# Nanobody variants against a Bacillales YheE family protein

The target is a YheE family protein from Bacillales.

Target sequence: MLTHFQWKNLYSDKGLPGWNVSFYYQKQLYRAIYHPNGTIEWTGNKPLYEEEESLKGSIHELMLYHVYDDK

Starting nanobody (both chains are numbered sequentially): EVQLLESGGGEVQPGGSLRLSCAASGFTFSGANMSWYRQAPGKQREWVSTISRKGRTVYAESVKGRFTISRDNAKNTLYLQMSSLRAEDTAVYYCARPSSSSDRFRYSDSDRVWGQGTLVTVKP

Here is the predicted structure of the unmutated complex.
Amino acid sequence: MLTHFQWKNLYSDKGLPGWNVSFYYQKQLYRAIYHPNGTIEWTGNKPLYEEEESLKGSIHELMLYHVYDDK
Amino acid sequence: EVQLLESGGGEVQPGGSLRLSCAASGFTFSGANMSWYRQAPGKQREWVSTISRKGRTVYAESVKGRFTISRDNAKNTLYLQMSSLRAEDTAVYYCARPSSSSDRFRYSDSDRVWGQGTLVTVKP
């Protein structure tokens, strides 16, 4: 379960794509850059090897729902 | 009841192409985001691609430029066009409807629905 999923524009120009994202998972804080090409770059704690792809999938679903599909 | 039925898997040579289909029923397909996942032998299931209800697409880096996700809302069908296939693409491919929860404060994948999978084998 991901909690408190948040995103901020990476650039001050809000028209430019790219976001800092953050969330809690298993009571640990994770932070990443969500790039416009869909690449996710961890900038804080890295997830466990066996959890990383599942977490990336959830991040993609949340970004599409809240950011890309919000129009 | 939500049902997802994958088809189109098979054996191909490296560099070959396949088109996977996923027939959806039991929910309003046009209002849902849809995803493909895959699971190779001895590995955890991994995300491949998502298409939003508005047709926006995102791909895993490992498949970008080679795979194309699409949807036909009139046929309630999700597609994955795979090209330039490699041995590492060998996996069971699953269609998924993502969690119906959109709550960014408490996002759970417990109600994500999976299909039965279709096997894609790329010969070495």

All structures and effects on binding here are computed predictions, presumably reasonable but not measured.

## CDR2 and the target's tail, with contacts around target E61

Round 1 makes K54R in CDR2, where the lysine lies against target D69 and hydrogen-bonds to its backbone. The variant is level with the start by the score and is not kept. Arginine rests on target D69 and K71, so one long, basic side chain apparently serves about as well as another.

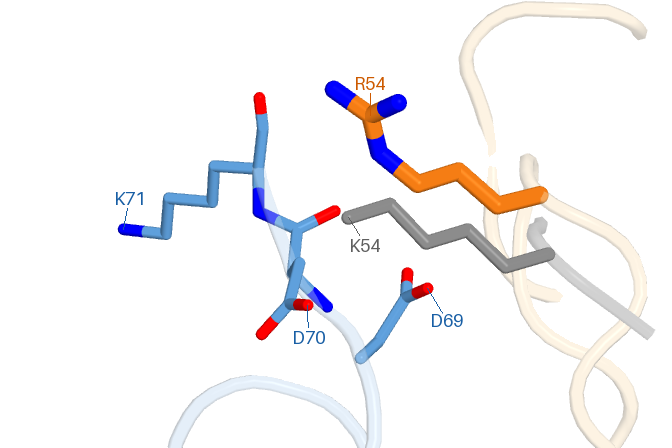
K54R with the old side chain in gray, the new one in orange, and target D69, D70 and K71 in blue. Throughout, dashed lines are the polar contacts of just the one model drawn; a bond that most other predictions lack is treated as absent in the text.

Round 2 tries R53N/K54R, repeating that swap and also replacing an arginine that forms a salt bridge with target D69. The pair is superior by the score and becomes the running best. N53 only grazes target D69, while R54 contacts target D69 and K71 and bonds to the D70 backbone. Since K54R alone was neutral, the gain probably comes from R53N or the combination, though the contacts don't show why.

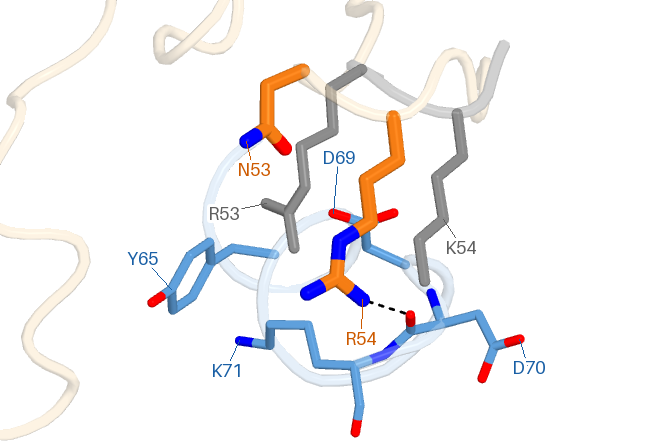
R53N/K54R near target Y65, D69, D70 and K71.

Round 3, R54G/R112S, replaces two arginines: R54 at the target's tail, and R112 in CDR3, which hydrogen-bonds to target S58 and pairs with the charge of target E61. By the score it is far inferior. The complex cannot be modelled with confidence, and either mutation could be responsible.

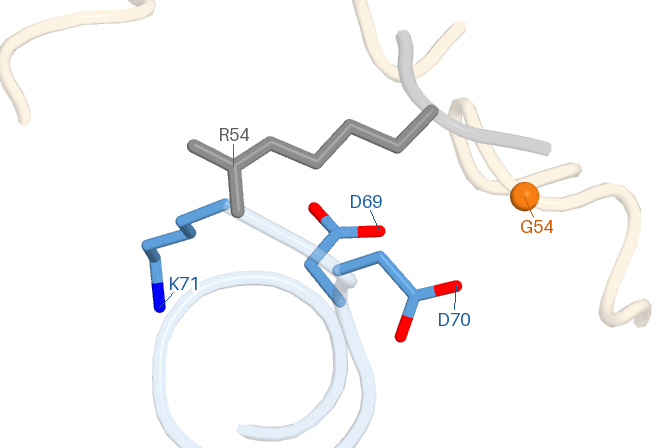
R54G with target D69, D70 and K71.

In round 4, S52K lengthens a small CDR2 residue that touches target L64 and hydrogen-bonds to target D69. The result is inferior by the score. Lysine forms a salt bridge with D69, but binder R54 loses its contact with that residue, which suggests crowding.

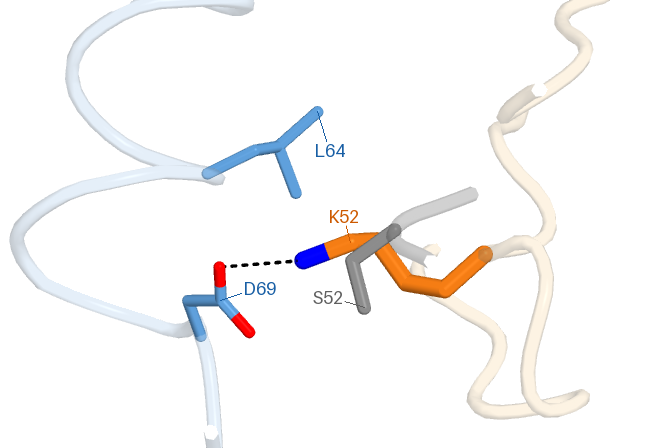
S52K beside target L64 and D69.

Round 5 makes R54S alone, shortening the side chain that spans target D69 to K71. It proves far inferior by the score, with no reliable placement on the target. Serine presumably lacks the reach to engage the tail.

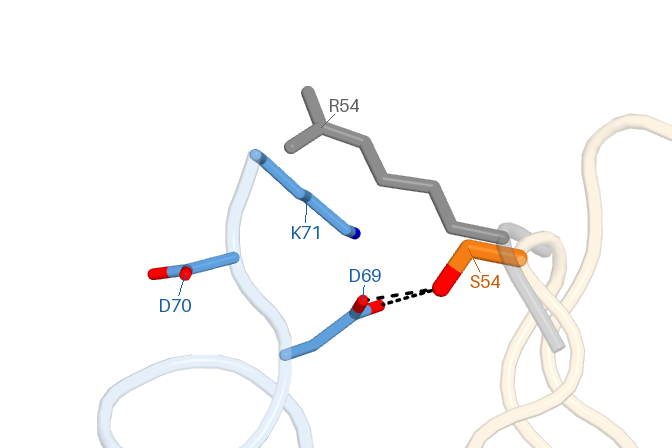
R54S with target D69, D70 and K71.

Round 6 is S35G/R112E. Both S35, in CDR1, and R112 make polar contacts with target E61. This variant is far inferior by the score, and its binding mode is uncertain. A glutamate facing target E61 would likely be repelled, although the lost serine hydroxyl may also matter.

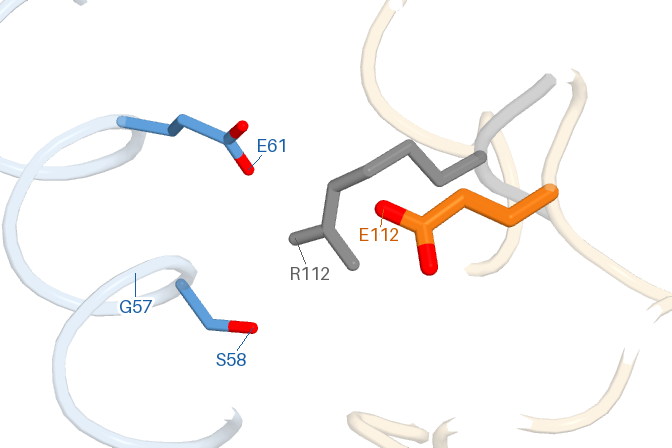
R112E, laid onto the earlier design's pose, with target G57, S58 and E61.

## CDR3 along the target's N-terminus and helix

Round 7 brings S108G, at a serine that only brushes target M1. Superior by the score, it joins R53N/K54R in the running best. Glycine hardly touches M1 either, but the nanobody shifts: R56 bonds to the backbone of target P36, V58 meets target H60, and the S100 backbone bonds to target Y65. Glycine's flexibility may let the loop settle differently.

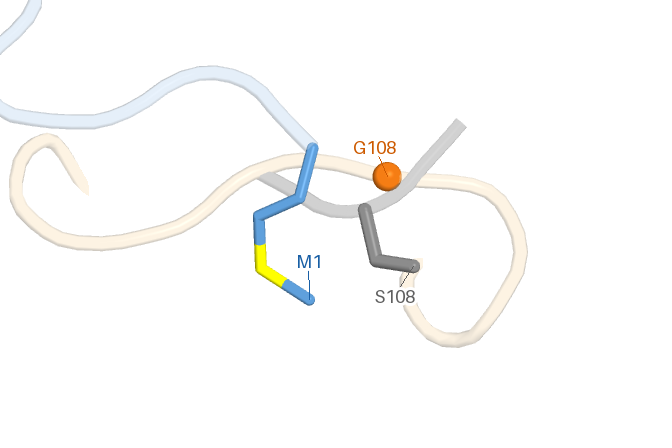
S108G next to target M1.

Round 8 combines R54Q/S100Y. In the current pose, R54 makes a salt bridge with target D70, and S100 meets target Y65 through its backbone. The score is essentially unchanged, and neither mutation is kept. Q54 scarcely reaches D70, Y100 lies against target E61 and Y65, and binder R104 loses backbone bonds to target H4 and F5. Gains may offset losses, or glutamine may be long enough to serve at position 54.

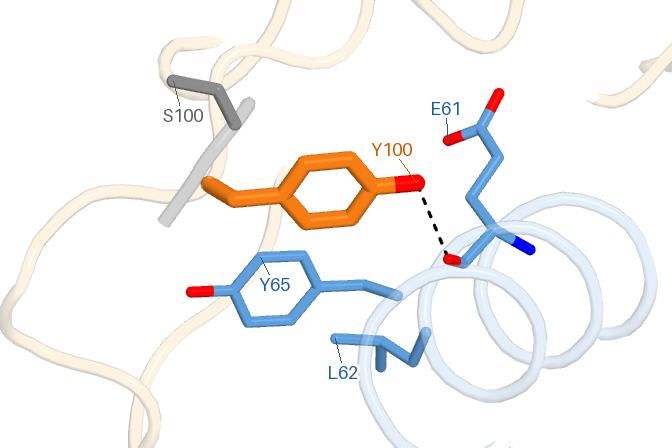
S100Y with target E61, L62 and Y65.

Round 9 tests Y107L. The tyrosine sits against target S58, E61 and L62, hydrogen-bonds to that glutamate, and pairs its backbone with target L2. Leucine is inferior by the score. It keeps the L2, S58 and L62 contacts but loses those with target E61, probably because it covers less of the helix than a ring does.

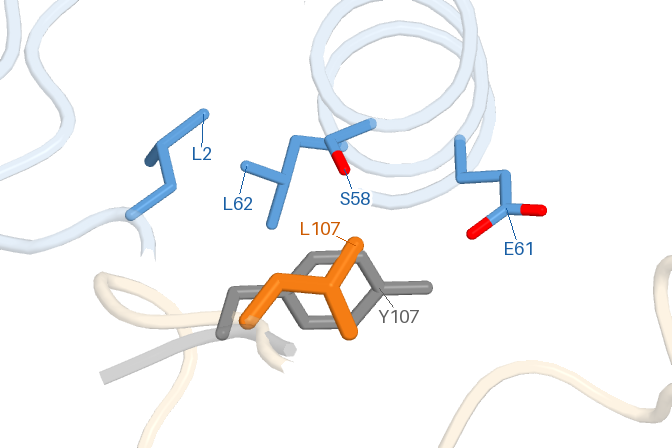
Y107L among target L2, S58, E61 and L62.

## The end of CDR2, near target H60 and Y68

Round 10 makes R56K, where arginine bonds to the backbone of target P36 and leans on target Y68. The two are comparable by the score, so arginine stays. In a shifted pose, lysine contacts target L64, Y68 and D69, and new framework contacts seem to balance those lost in the loops.

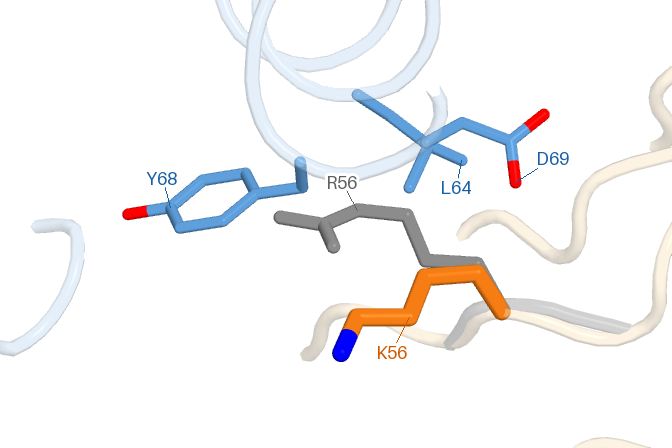
R56K with target L64, Y68 and D69, the old binder laid onto the new pose.

In round 11, V58H/G108Y changes the valine touching target H60 and the glycine near target M1. The outcome is far inferior by the score. The nanobody moves, with H58 on target Y68 and Y108 on target M1, and the hydrogen bonds gained in round 7 disappear. Losing the glycine could explain this, but the histidine's share can't be separated.

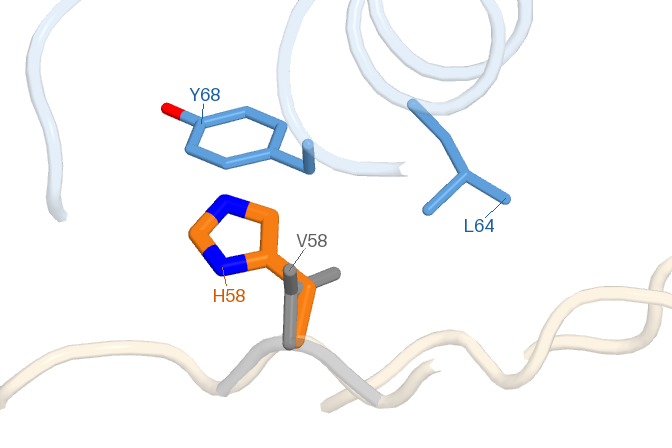
V58H with target L64 and Y68, the old binder laid onto the new pose.

Round 12 changes only that valine on target H60, with V58F. It is superior by the score and is carried forward. The ring keeps H60 and also reaches target G38 and L64, while binder framework residues R45 and A60 pick up target S54 and E53, respectively. Phenylalanine likely fills a patch that valine is too small to cover.

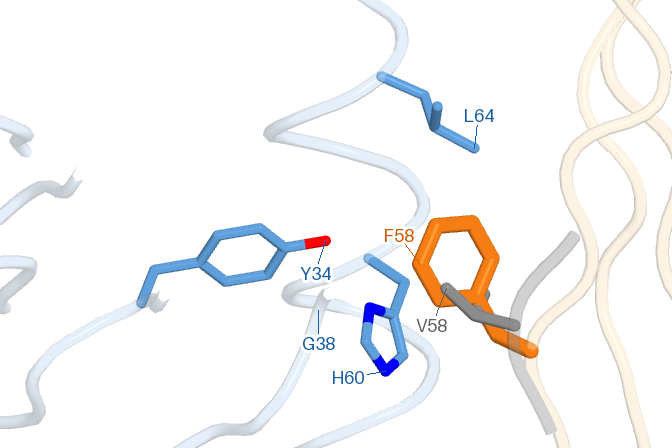
V58F among target Y34, G38, H60 and L64.

## CDR2 and CDR3 across the target's helix

Round 13 applies S101D/R112Y. S101 has only a glancing contact with target Y65, whereas R112 holds target S58 and E61. By the score, the pair is far inferior. D101 remains peripheral, and Y112 hydrogen-bonds to target E61 in an altered pose. The lost salt bridge is a plausible cause, though adding an aspartate near an acidic target could also hurt.

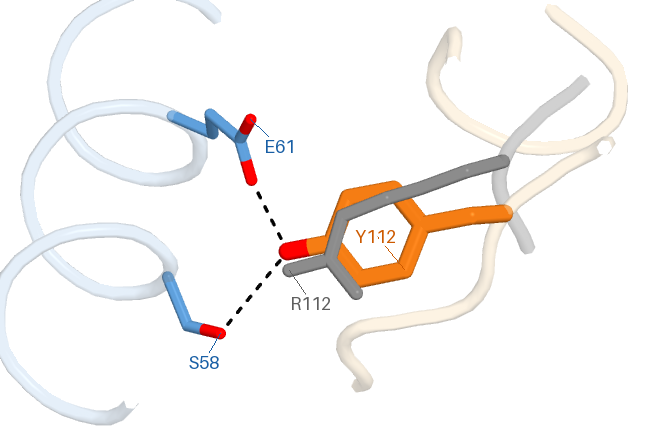
R112Y facing target S58 and E61.

Round 14, S52F, puts a ring in place of the serine resting on target L64. This is far inferior by the score. Phenylalanine touches target L64, Y68 and D69, yet the salt bridge from binder R54 to target D70 is gone. As with lysine, bulk here appears to disturb the neighbor's hold on the tail.

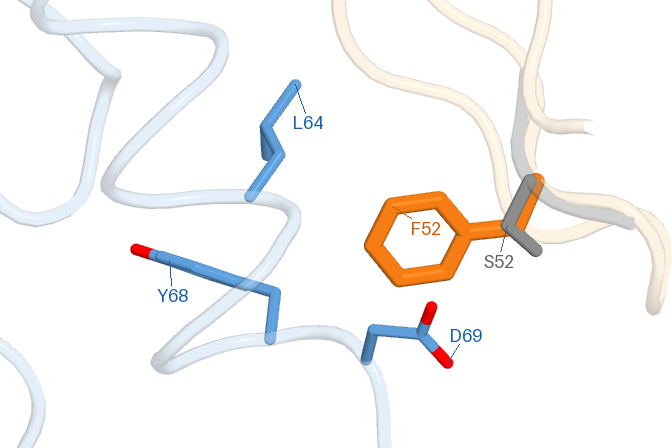
S52F with target L64, Y68 and D69, the old binder laid onto the new pose.

Round 15 uses S101G to trim the serine that skims target Y65. It roughly ties by the score and is not adopted. Glycine makes no consistent target contact, suggesting that the serine side chain contributes little.

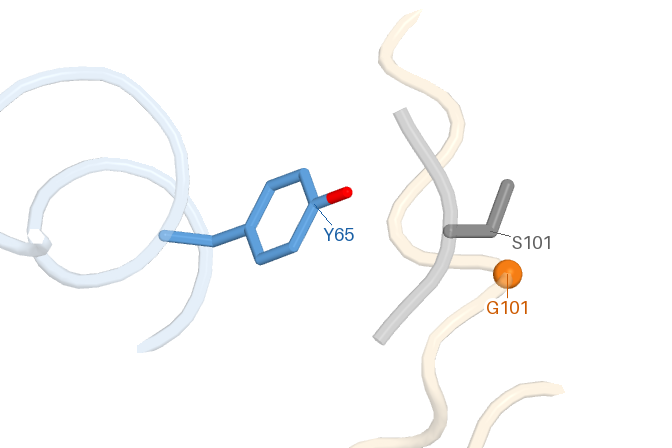
S101G near target Y65.

Round 16 takes R112Y alone, again replacing the partner of target S58 and E61. The variant is far inferior by the score, so this mutation is enough for a drop like that of round 13. Tyrosine touches and hydrogen-bonds to target E61, but that apparently cannot replace the charge pairing and the bond to S58.

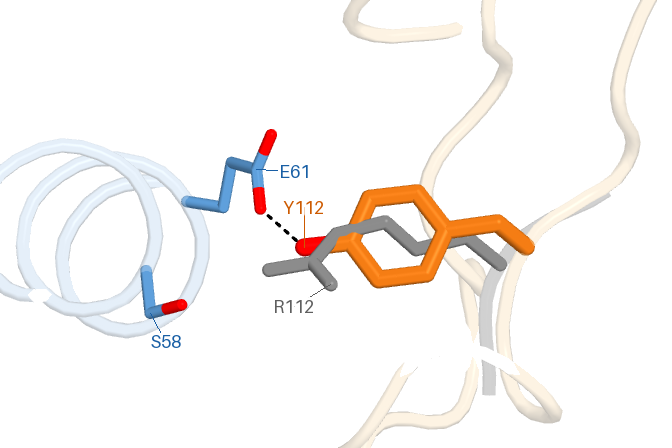
R112Y with target S58 and E61.

Round 17, Y107F, removes the hydroxyl from the tyrosine that lies on the helix and bonds to target E61. It is on a par with the running best by the score, and tyrosine is retained. Phenylalanine loses that bond but preserves the packing and the backbone pairing with target L2. Taken with the leucine result, this implies that the ring matters more than the hydroxyl.

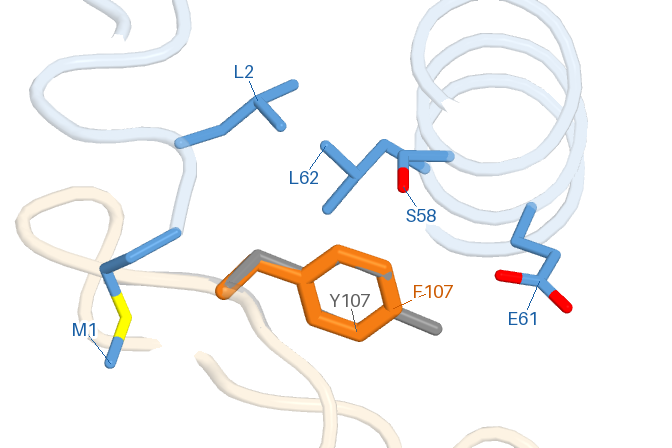
Y107F among target M1, L2, S58, E61 and L62.

Round 18 is F58Q/R106Y, altering the ring on target G38, H60 and L64 and the arginine on target M1. It comes out far inferior by the score. The pose changes: Q58 bonds to target Y34 and touches target L64 and Y68, while Y106 covers target M1 and T3. Losing aromatic packing at position 58 may contribute, but neither mutation is tested alone.

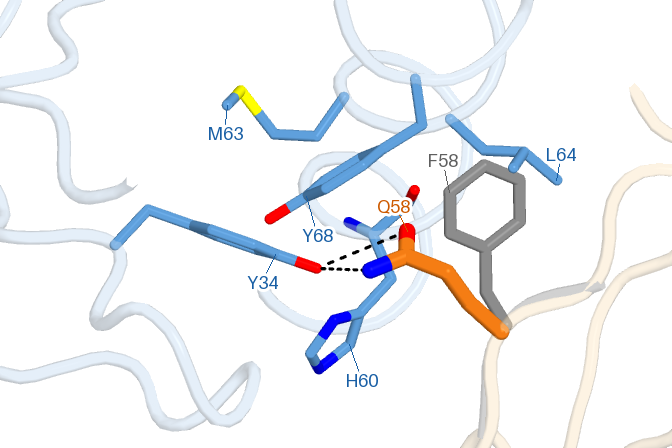
F58Q with target Y34, H60, M63, L64 and Y68, the old binder laid onto the new pose.

Round 19, F58V/R104D, removes the same ring along with an arginine that lies on target W7 and pairs its backbone with target F5. The design is far inferior by the score. V58 contacts target L64 and Y68, and D104 makes no lasting contact. The drop is larger than undoing round 12 would suggest, so R104D probably adds to it.

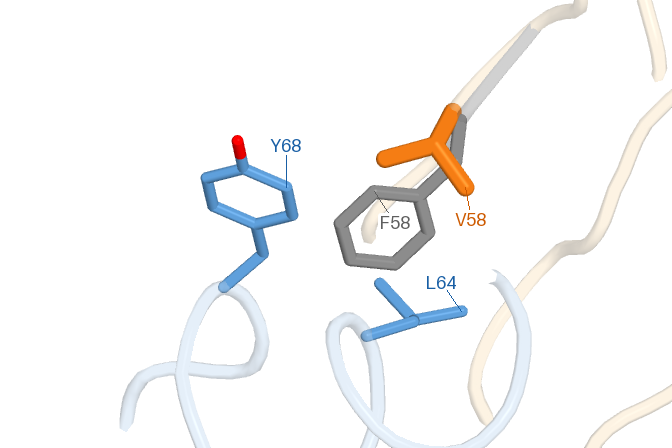
F58V with target L64 and Y68, the old binder laid onto the new pose.

## The interface as a whole

The overall best is the round 12 design, carrying R53N/K54R/V58F/S108G. It is far superior to the start by the score, and its interface is predicted with confidence.

Final sequence: EVQLLESGGGEVQPGGSLRLSCAASGFTFSGANMSWYRQAPGKQREWVSTISNRGRTFYAESVKGRFTISRDNAKNTLYLQMSSLRAEDTAVYYCARPSSSSDRFRYGDSDRVWGQGTLVTVKP

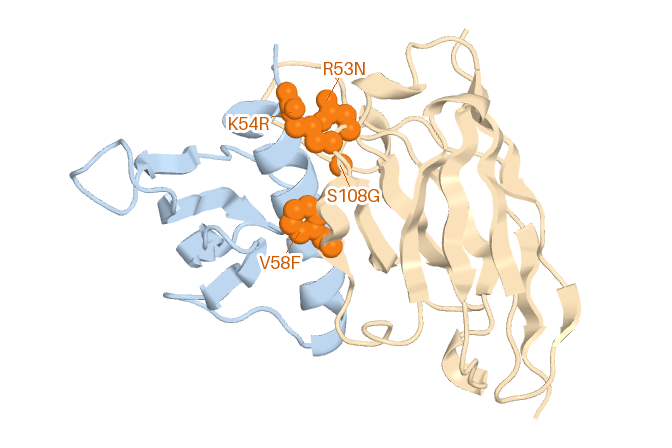
The final complex, with the target in pale blue, the binder in pale orange, and side chains that differ from the start as orange spheres.

The predictions favor a binder that surrounds target E61 with polar partners, here S35, Y37, Y107 and the positively charged R112. Aromatic side chains suit the helix around it: framework W47 lies on target E53, G57 and H60, phenylalanine is preferred to valine at binder position 58, and either tyrosine or phenylalanine works at 107.

In the model, CDR3 pairs with the target's N-terminal stretch through the backbones of R104, F105 and Y107, and glycine is favored next door at 108. At the target's acidic tail, the preferred CDR2 has a small residue at 52, asparagine at 53 and a long polar side chain such as arginine at 54.

The predictions argue against bulk at binder position 52, a short residue at 54, leucine at 107, replacing R112, and probably an acid at 104. Extra contacts alone are a poor guide, since a larger side chain can gain its own while costing a neighbor its hold on the target.